Side-chain changes in a minibinder against adenylate kinase

The target was adenylate kinase from Alphaproteobacteria.

Target sequence: MPRIVILGNTSGGKSTLARHLSKKRNLPHIEIDRLYWQPDWSTTPTDLYERRHAEIVDRDDWIIDGGGNLATVRARADRATEIILIDMPLWVHFWLAAERQILWANGTLEHPPAGVVDVPPTRRLFEIMWEVDRDWMPALRSLCDEHEAHGKTVVRLGSLEAIDVFAGSN

Starting binder sequence: MSLKEIVKEIKRVLEEVIRKHGQRREELAEDFRRSAEFFRRDNVSPSARAGMLEILDFLGELVERR

In silico complex, binder last:
Amino acid sequence: MPRIVILGNTSGGKSTLARHLSKKRNLPHIEIDRLYWQPDWSTTPTDLYERRHAEIVDRDDWIIDGGGNLATVRARADRATEIILIDMPLWVHFWLAAERQILWANGTLEHPPAGVVDVPPTRRLFEIMWEVDRDWMPALRSLCDEHEAHGKTVVRLGSLEAIDVFAGSN
Amino acid sequence: MSLKEIVKEIKRVLEEVIRKHGQRREELAEDFRRSAEFFRRDNVSPSARAGMLEILDFLGELVERR
Repeated sequence: MPRIVILGNTSGGKSTLARHLSKKRNLPHIEIDRLYWQPDWSTTPTDLYERRHAEIVDRDDWIIDGGGNLATVRARADRATEIILIDMPLWVHFWLAAERQILWANGTLEHPPAGVVDVPPTRRLFEIMWEVDRDWMPALRSLCDEHEAHGKTVVRLGSLEAIDVFAGSN
Repeated sequence: MSLKEIVKEIKRVLEEVIRKHGQRREELAEDFRRSAEFFRRDNVSPSARAGMLEILDFLGELVERR
């Protein structure tokens, strides 16, 4: 049963790719942000988040996109049959995030997160993106290296063009 | 929050990010140049274009002054 995890910094096209693959491969799509964040952009208590996460990851087939915490990322990667890492230069993520904030603010964003009433706080969003790039991305690359060395399918997408080509072929 | 207010806030926050994380300044400038041309052309949603160009112009001046 296919279990696909999509990893990468915020605003990198993970959800768009996941929705595309979900439709094309007929797999249920789970967004970690819906488990990890409360409507006011505070975080879900860790124990509750991890319990809900474990229940989802134990299923036979899925596409999961998002971050959460590193422990749950590792749990997903362990169960995954395929890992997709979006690993683009940080400024690409910044421009996509800026665009999203504008589109959300002017009411034209497609697929805004359900259950959230307002645009994410801009400062917190960009600070998280810096932290993810600095601290998380090296760990995600190492995790991908480990799984690839053990024979798991790992796809690394380093540009918007690479994402588009991958989506068109898969 | 109005469109003008969100654009102003994005400019302020990204300026602060650049200043506070300056140890990556040379890397940041190179990444900016590569990505900014792509987004300056026709690679943003039409309804976000004016705001995005304002942000790109503002940060471009900041980055080029290094």

All structures and binding outcomes described here were computed predictions, and none was measured.

The first design changed binder leucine 59 to histidine, and it scored far below the starting design. Leu59, in the third helix, had rested against the target's Trp91 and Trp95, whereas the mutant could not be placed reliably on the target. A polar imidazole was probably a poor substitute for a hydrocarbon beside these rings.

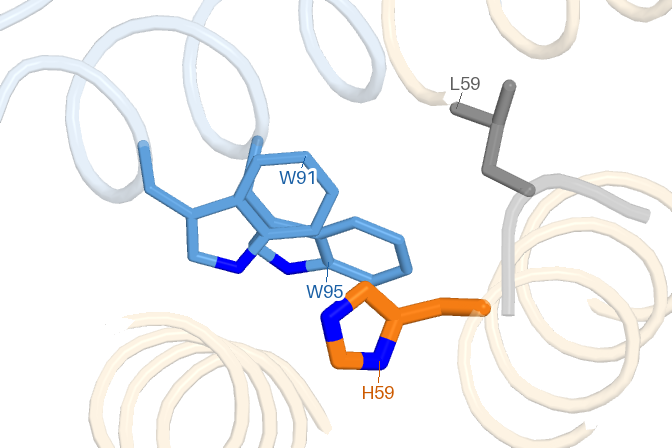
Leucine 59 to histidine beside target Trp91 and Trp95, with the old side chain in gray, the new one in orange and target residues in blue. Dashes in these pictures mark polar contacts in a single prediction; the text follows the consensus of the predictions, so the two can differ.

Mutating glutamate 16 to phenylalanine in the first helix was expected to reduce affinity greatly. Glu16 had formed a salt bridge with the target's Arg123, which an uncharged ring could not maintain. No dependable complex emerged, suggesting that the charge pair mattered.

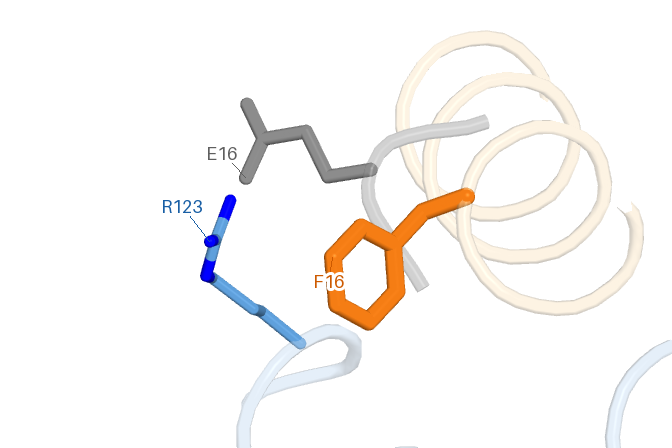
Glutamate 16 to phenylalanine, with target Arg123.

A design changing leucine 14 to tryptophan was predicted to bind far worse than the start. Leu14, also in the first helix, had nestled against the target's Phe94 and Phe126. The mutant's binding position was uncertain, but the fused rings of tryptophan may have been too large for this hydrophobic site.

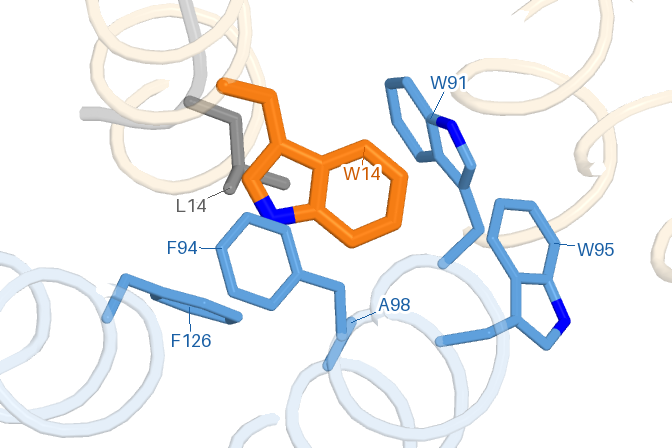
Leucine 14 to tryptophan among target Trp91, Phe94, Trp95, Ala98 and Phe126.

In the second helix, changing leucine 28 to aspartate gave a design that badly underperformed the start in silico. Leu28 had lain against the target's Trp91 and Trp130, with a backbone hydrogen bond to Trp91, while Asp28 only grazed target Pro89. The binder shifted, gaining a salt bridge from its Arg41 to target Glu99 but losing contacts with target Phe94, Trp95 and Leu96. A carboxylate, which is costly to remove from water, apparently did not suit the aromatic surface.

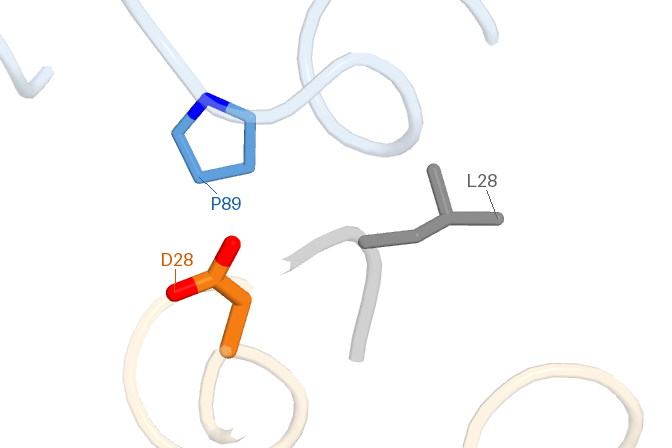
Leucine 28 to aspartate near target Pro89, with the old binder superimposed on the new pose.

The next design combined arginine 12 to leucine, glutamate 16 to leucine, phenylalanine 32 to isoleucine and phenylalanine 38 to histidine. It scored far below the start and had no credible bound arrangement. Removing Arg12 took away a like charge near the target's Arg123, but removing Glu16 sacrificed the salt bridge to it. Phe32 had also met target Trp91 and Trp95, and Phe38 target Leu160, so several losses could have contributed.

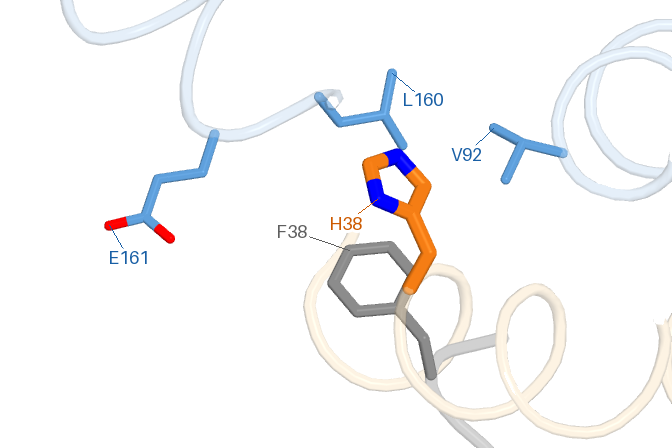
Phenylalanine 38 to histidine, overlaid on the earlier pose near target Val92, Leu160 and Glu161.

Together, valine 7 to tyrosine, phenylalanine 38 to tryptophan, methionine 52 to tyrosine and leucine 56 to methionine were expected to make a much weaker binder. The original side chains had covered a largely nonpolar stretch of the target that included Trp95, Ile102 and Leu160. Larger rings may have crowded it, although no trustworthy structure was available to show this.

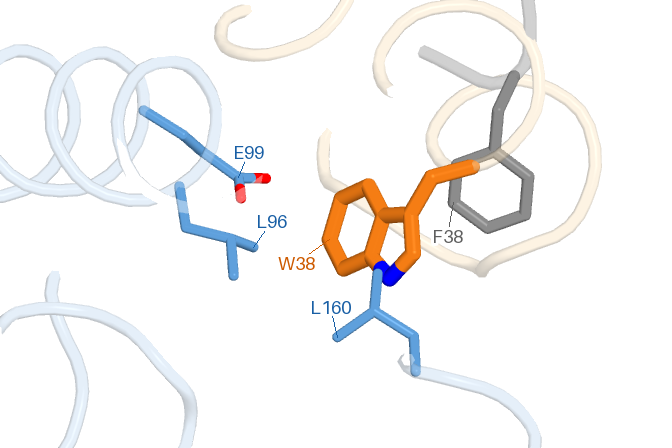
Phenylalanine 38 to tryptophan, overlaid on the earlier pose near target Leu96, Glu99 and Leu160.

The single mutation of leucine 28 to glycine gave a design predicted to bind far worse, with no settled position on the target. Glycine offered no side chain to the target's Trp91 and Trp130 and may also have loosened the helix. Together with the aspartate result, this suggested that the starting design relied on leucine's nonpolar bulk here.

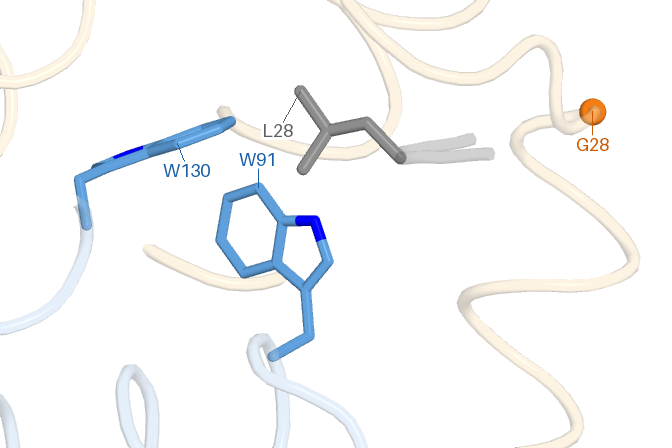
Leucine 28 to glycine, overlaid on the earlier pose beside target Trp91 and Trp130.

A design changing leucine 14 to isoleucine scored below the start. Ile14 kept the contacts with the target's Phe94 and Phe126 and also reached Trp91, so the contacts did not explain the decline. Isoleucine's branch close to the backbone may have fitted less comfortably.

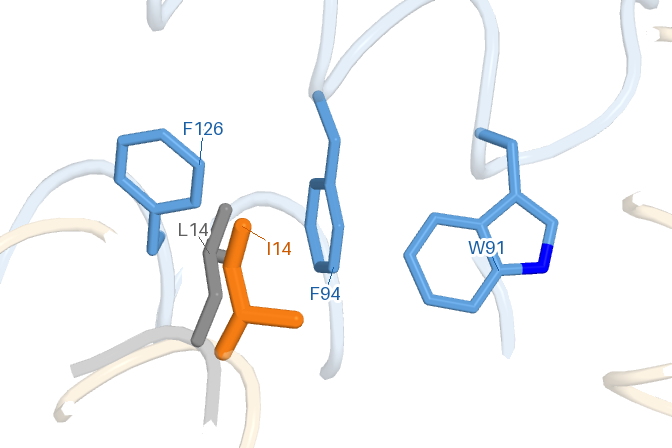
Leucine 14 to isoleucine, with target Trp91, Phe94 and Phe126.

Changing glutamate 9 to leucine, arginine 24 to alanine, alanine 48 to methionine and methionine 52 to lysine was expected to reduce affinity sharply. Glu9 had touched the target's Thr122, and Arg24, in a loop, had paired with target Asp133. In the third helix, Ala48 had sat against target Ile102 and Leu103, and Met52 against target Trp95, Ala98, Glu99 and Ile102. The new complex was unresolved, leaving crowding, a buried charge and the lost salt bridge as possible causes.

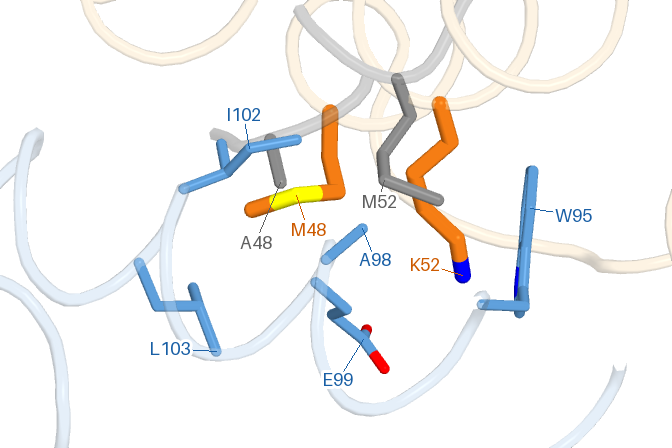
Methionine 52 to lysine and alanine 48 to methionine, with target Trp95, Ala98, Glu99, Ile102 and Leu103.

Another design carried leucine 14 to phenylalanine, histidine 21 to asparagine, aspartate 31 to serine and asparagine 43 to lysine. It greatly underperformed the start in silico and yielded no reliable complex. Besides altering position 14, it replaced His21, which had lain on the target's Trp130, and Asp31, which had lain on target Trp91. Asn43 had made no lasting contact. The effects of the individual mutations could not be separated.

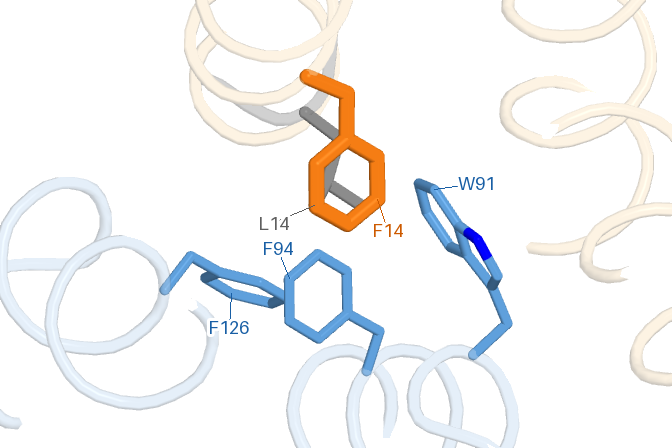
Leucine 14 to phenylalanine, with target Trp91, Phe94 and Phe126.

The combination of glutamate 9 to lysine, leucine 14 to tyrosine, leucine 28 to phenylalanine and phenylalanine 32 to tryptophan scored far below the start. Its placement was doubtful. Enlarging three side chains that had faced the target's aromatic residues may have overfilled the interface, and Lys9 may have brought positive charge too near target Arg123.

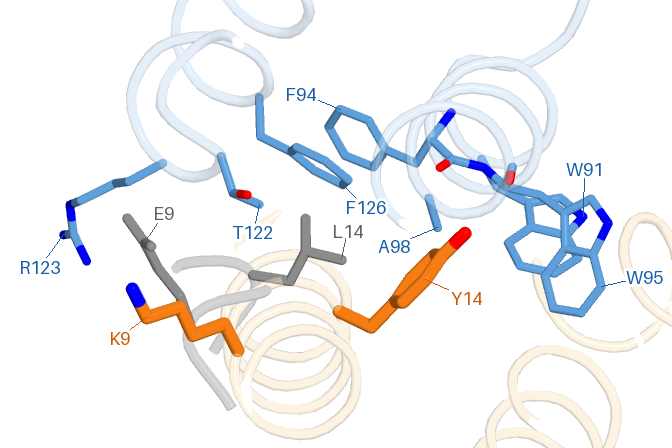
Leucine 14 to tyrosine and glutamate 9 to lysine, with target residues including Phe94, Thr122, Arg123 and Phe126.

With leucine 14 to glycine, isoleucine 18 to asparagine, alanine 36 to glutamate and phenylalanine 39 to arginine, the binder was predicted to bind far worse. Ile18 had contacted the target's Trp91, Phe39 had covered target Trp95 and Leu96, and Ala36 had just brushed that same Trp95. No convincing complex formed, plausibly because nonpolar side chains had been removed or made polar along both helices.

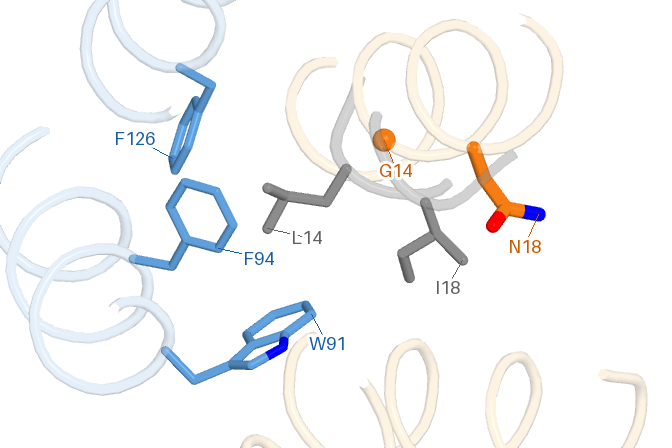
Leucine 14 to glycine and isoleucine 18 to asparagine, overlaid on the earlier pose near target Trp91, Phe94 and Phe126.

A design with aspartate 31 to phenylalanine, serine 35 to valine, alanine 48 to isoleucine and methionine 52 to valine was expected to be a much weaker binder. Its bound geometry remained unclear. Valine could neither replace the hydrogen bond from Ser35 to the target's Trp95 nor match the reach of Met52. Making the surface more hydrophobic did not appear sufficient in itself.

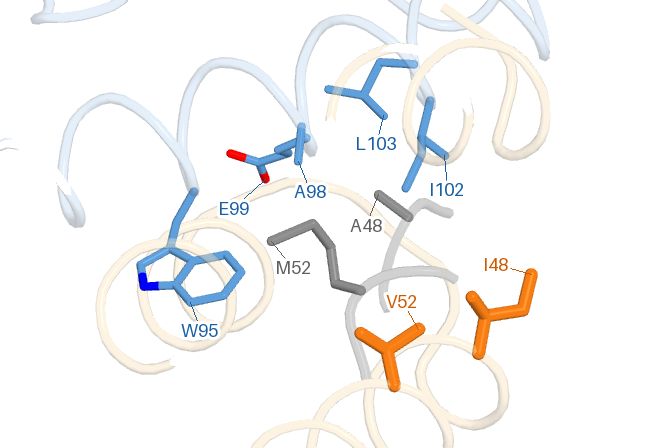
Methionine 52 to valine and alanine 48 to isoleucine, overlaid on the earlier pose near target Trp95, Ala98, Glu99, Ile102 and Leu103.

Next came isoleucine 10 to valine, valine 17 to leucine, leucine 28 to glutamate and glycine 51 to glutamine, which together scored far below the start. Ile10 had fitted against the target's Ala98 and Phe126, Val17 against target Phe94 and Trp130, and Gly51 had skimmed target Ile102. The acid at position 28 recalled the earlier aspartate, but with several mutations and no firm structure it was only a suspect.

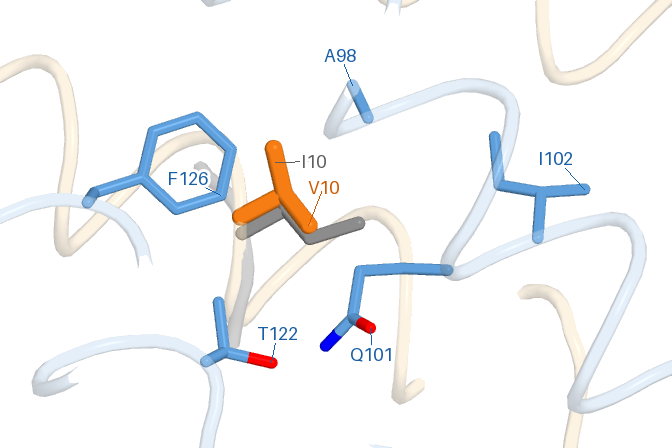
Isoleucine 10 to valine, with target Ala98, Gln101, Ile102, Thr122 and Phe126.

Changing isoleucine 6 to methionine in the first helix was expected to enhance affinity over the start. Ile6 had contacted the target's Ala105, and Met6 kept that contact while extending to target Gln101. The longer, more flexible side chain probably followed the surface better, even though binder Leu28 no longer pressed against target Trp91. This became the best design so far, and Met6 was carried forward.

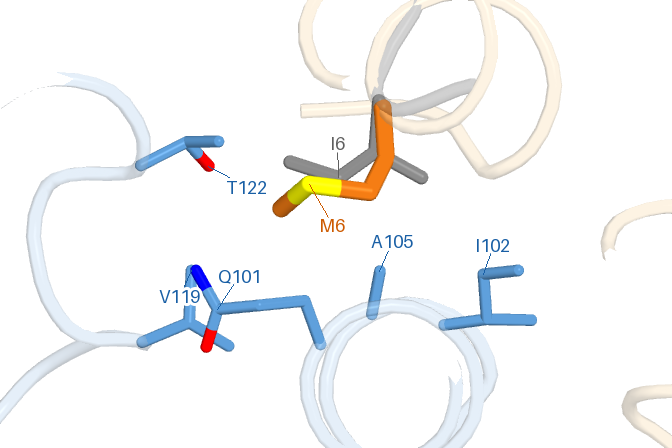
Isoleucine 6 to methionine, with target Gln101, Ile102, Ala105, Val119 and Thr122.

On that background, leucine 14 to tyrosine, phenylalanine 32 to tryptophan, alanine 36 to tyrosine and isoleucine 55 to methionine greatly underperformed the best design so far in silico. In the parent, Leu14 had met the target's Trp91, Phe94 and Phe126, while the other three residues lay on or near target Trp95. The mutant could not be positioned with confidence. Excess bulk or a buried tyrosine hydroxyl might have been responsible.

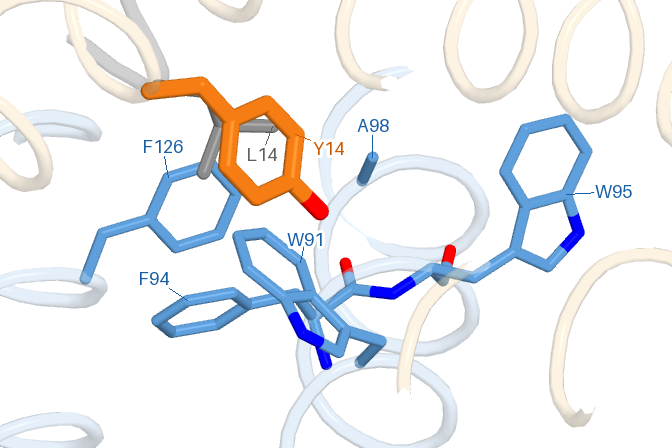
Leucine 14 to tyrosine among target Trp91, Phe94, Trp95, Ala98 and Phe126.

The Met6 design then received leucine 14 to phenylalanine, valine 17 to leucine, aspartate 31 to serine and arginine 34 to isoleucine, and was predicted to bind far better. Phe14 retained the target's Trp91, Phe94 and Phe126 as neighbors and added Trp95. Leu17 stayed on target Trp130 but exchanged Phe94 for Phe126 and Glu127. Asp31 had touched target Pro89 and Trp91; now Ser31 hydrogen-bonded to Trp91, and Ile34 covered Pro89 where Arg34 had made no lasting contact. Elsewhere, binder Met6 gained target Ile102 and Thr122, while binder Phe32 left target Trp91 and Trp95.

Fuller nonpolar packing and the new hydrogen bond plausibly acted together. No mutation could be credited alone, and Phe14, Leu17 and Ser31 had all appeared in designs that scored poorly. All four mutations were carried forward in the new best design so far.

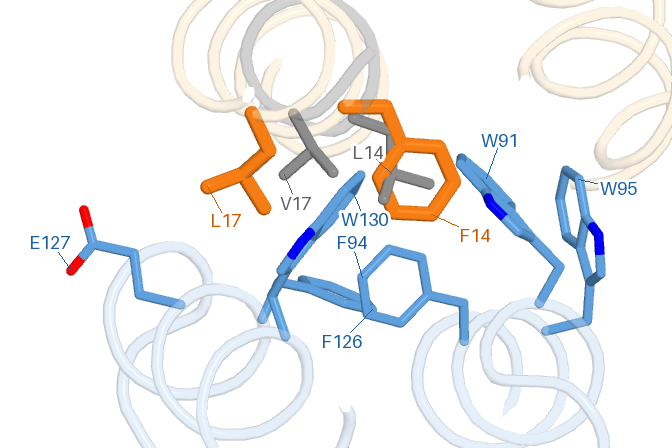
Leucine 14 to phenylalanine and valine 17 to leucine, with target Trp91, Phe94, Trp95, Phe126, Glu127 and Trp130.

A design adding glutamate 16 to aspartate, arginine 19 to lysine, phenylalanine 39 to leucine and serine 47 to glutamate scored far below the best design so far. Asp16 preserved the salt bridge to the target's Arg123, and positions 19 and 47 made little or no contact before or after. However, Leu39 lacked the contact that Phe39 had made with target Trp95. Binder Phe14 also lost that tryptophan, and Leu17 slipped from target Phe126 and Glu127 to Phe94. A regained salt bridge from binder Arg24 to target Asp133 apparently did not compensate.

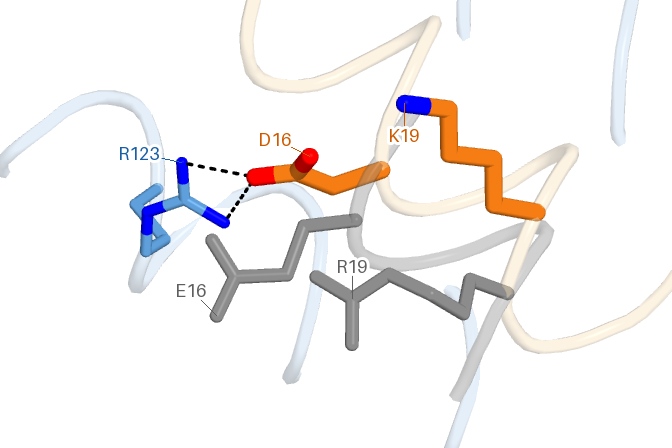
Glutamate 16 to aspartate and arginine 19 to lysine, with target Arg123.

The best design overall therefore carried Met6, Phe14, Leu17, Ser31 and Ile34. It had a confidently modelled interface and was predicted to bind far better than the start.

Final binder sequence: MSLKEMVKEIKRVFEELIRKHGQRREELAESFRISAEFFRRDNVSPSARAGMLEILDFLGELVERR

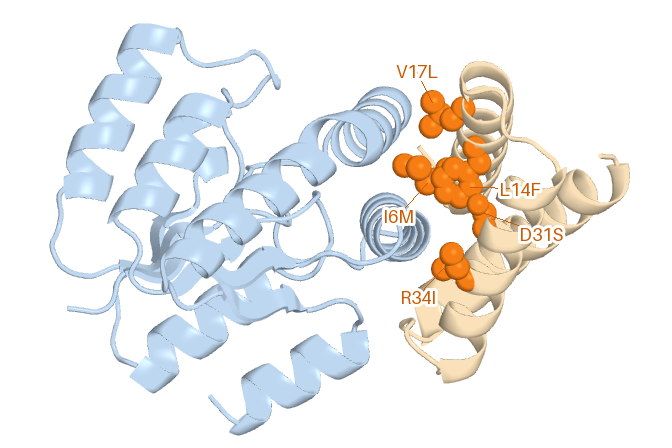
The final complex, with the target in pale blue, the binder in pale orange and side chains that differ from the start as orange spheres.

The predictions favored closely fitted nonpolar side chains over the target's Trp91, Phe94, Trp95, Ile102, Phe126 and Trp130. On the binder, this meant flexible methionine at position 6 and, as a set, phenylalanine at 14, leucine at 17, serine at 31 and isoleucine at 34. Binder Ile10, Ile18, Phe38, Phe39, Met52, Leu59 and the small Ala48 supplied much of the remaining packing. Key polar residues had specific partners: binder Glu16 and Arg41 paired with target Arg123 and Glu161, and binder Ser31 and Ser35 hydrogen-bonded to target Trp91 and Trp95, respectively.

The predictions disfavored histidine at binder position 59, aspartate or glycine at 28, phenylalanine in place of the acid at 16, and tryptophan or isoleucine at 14. Tyrosine at 14 and replacements of Phe32, Phe38, Phe39 or Met52 also accompanied poor outcomes, but only alongside other mutations, so the case against each was less certain.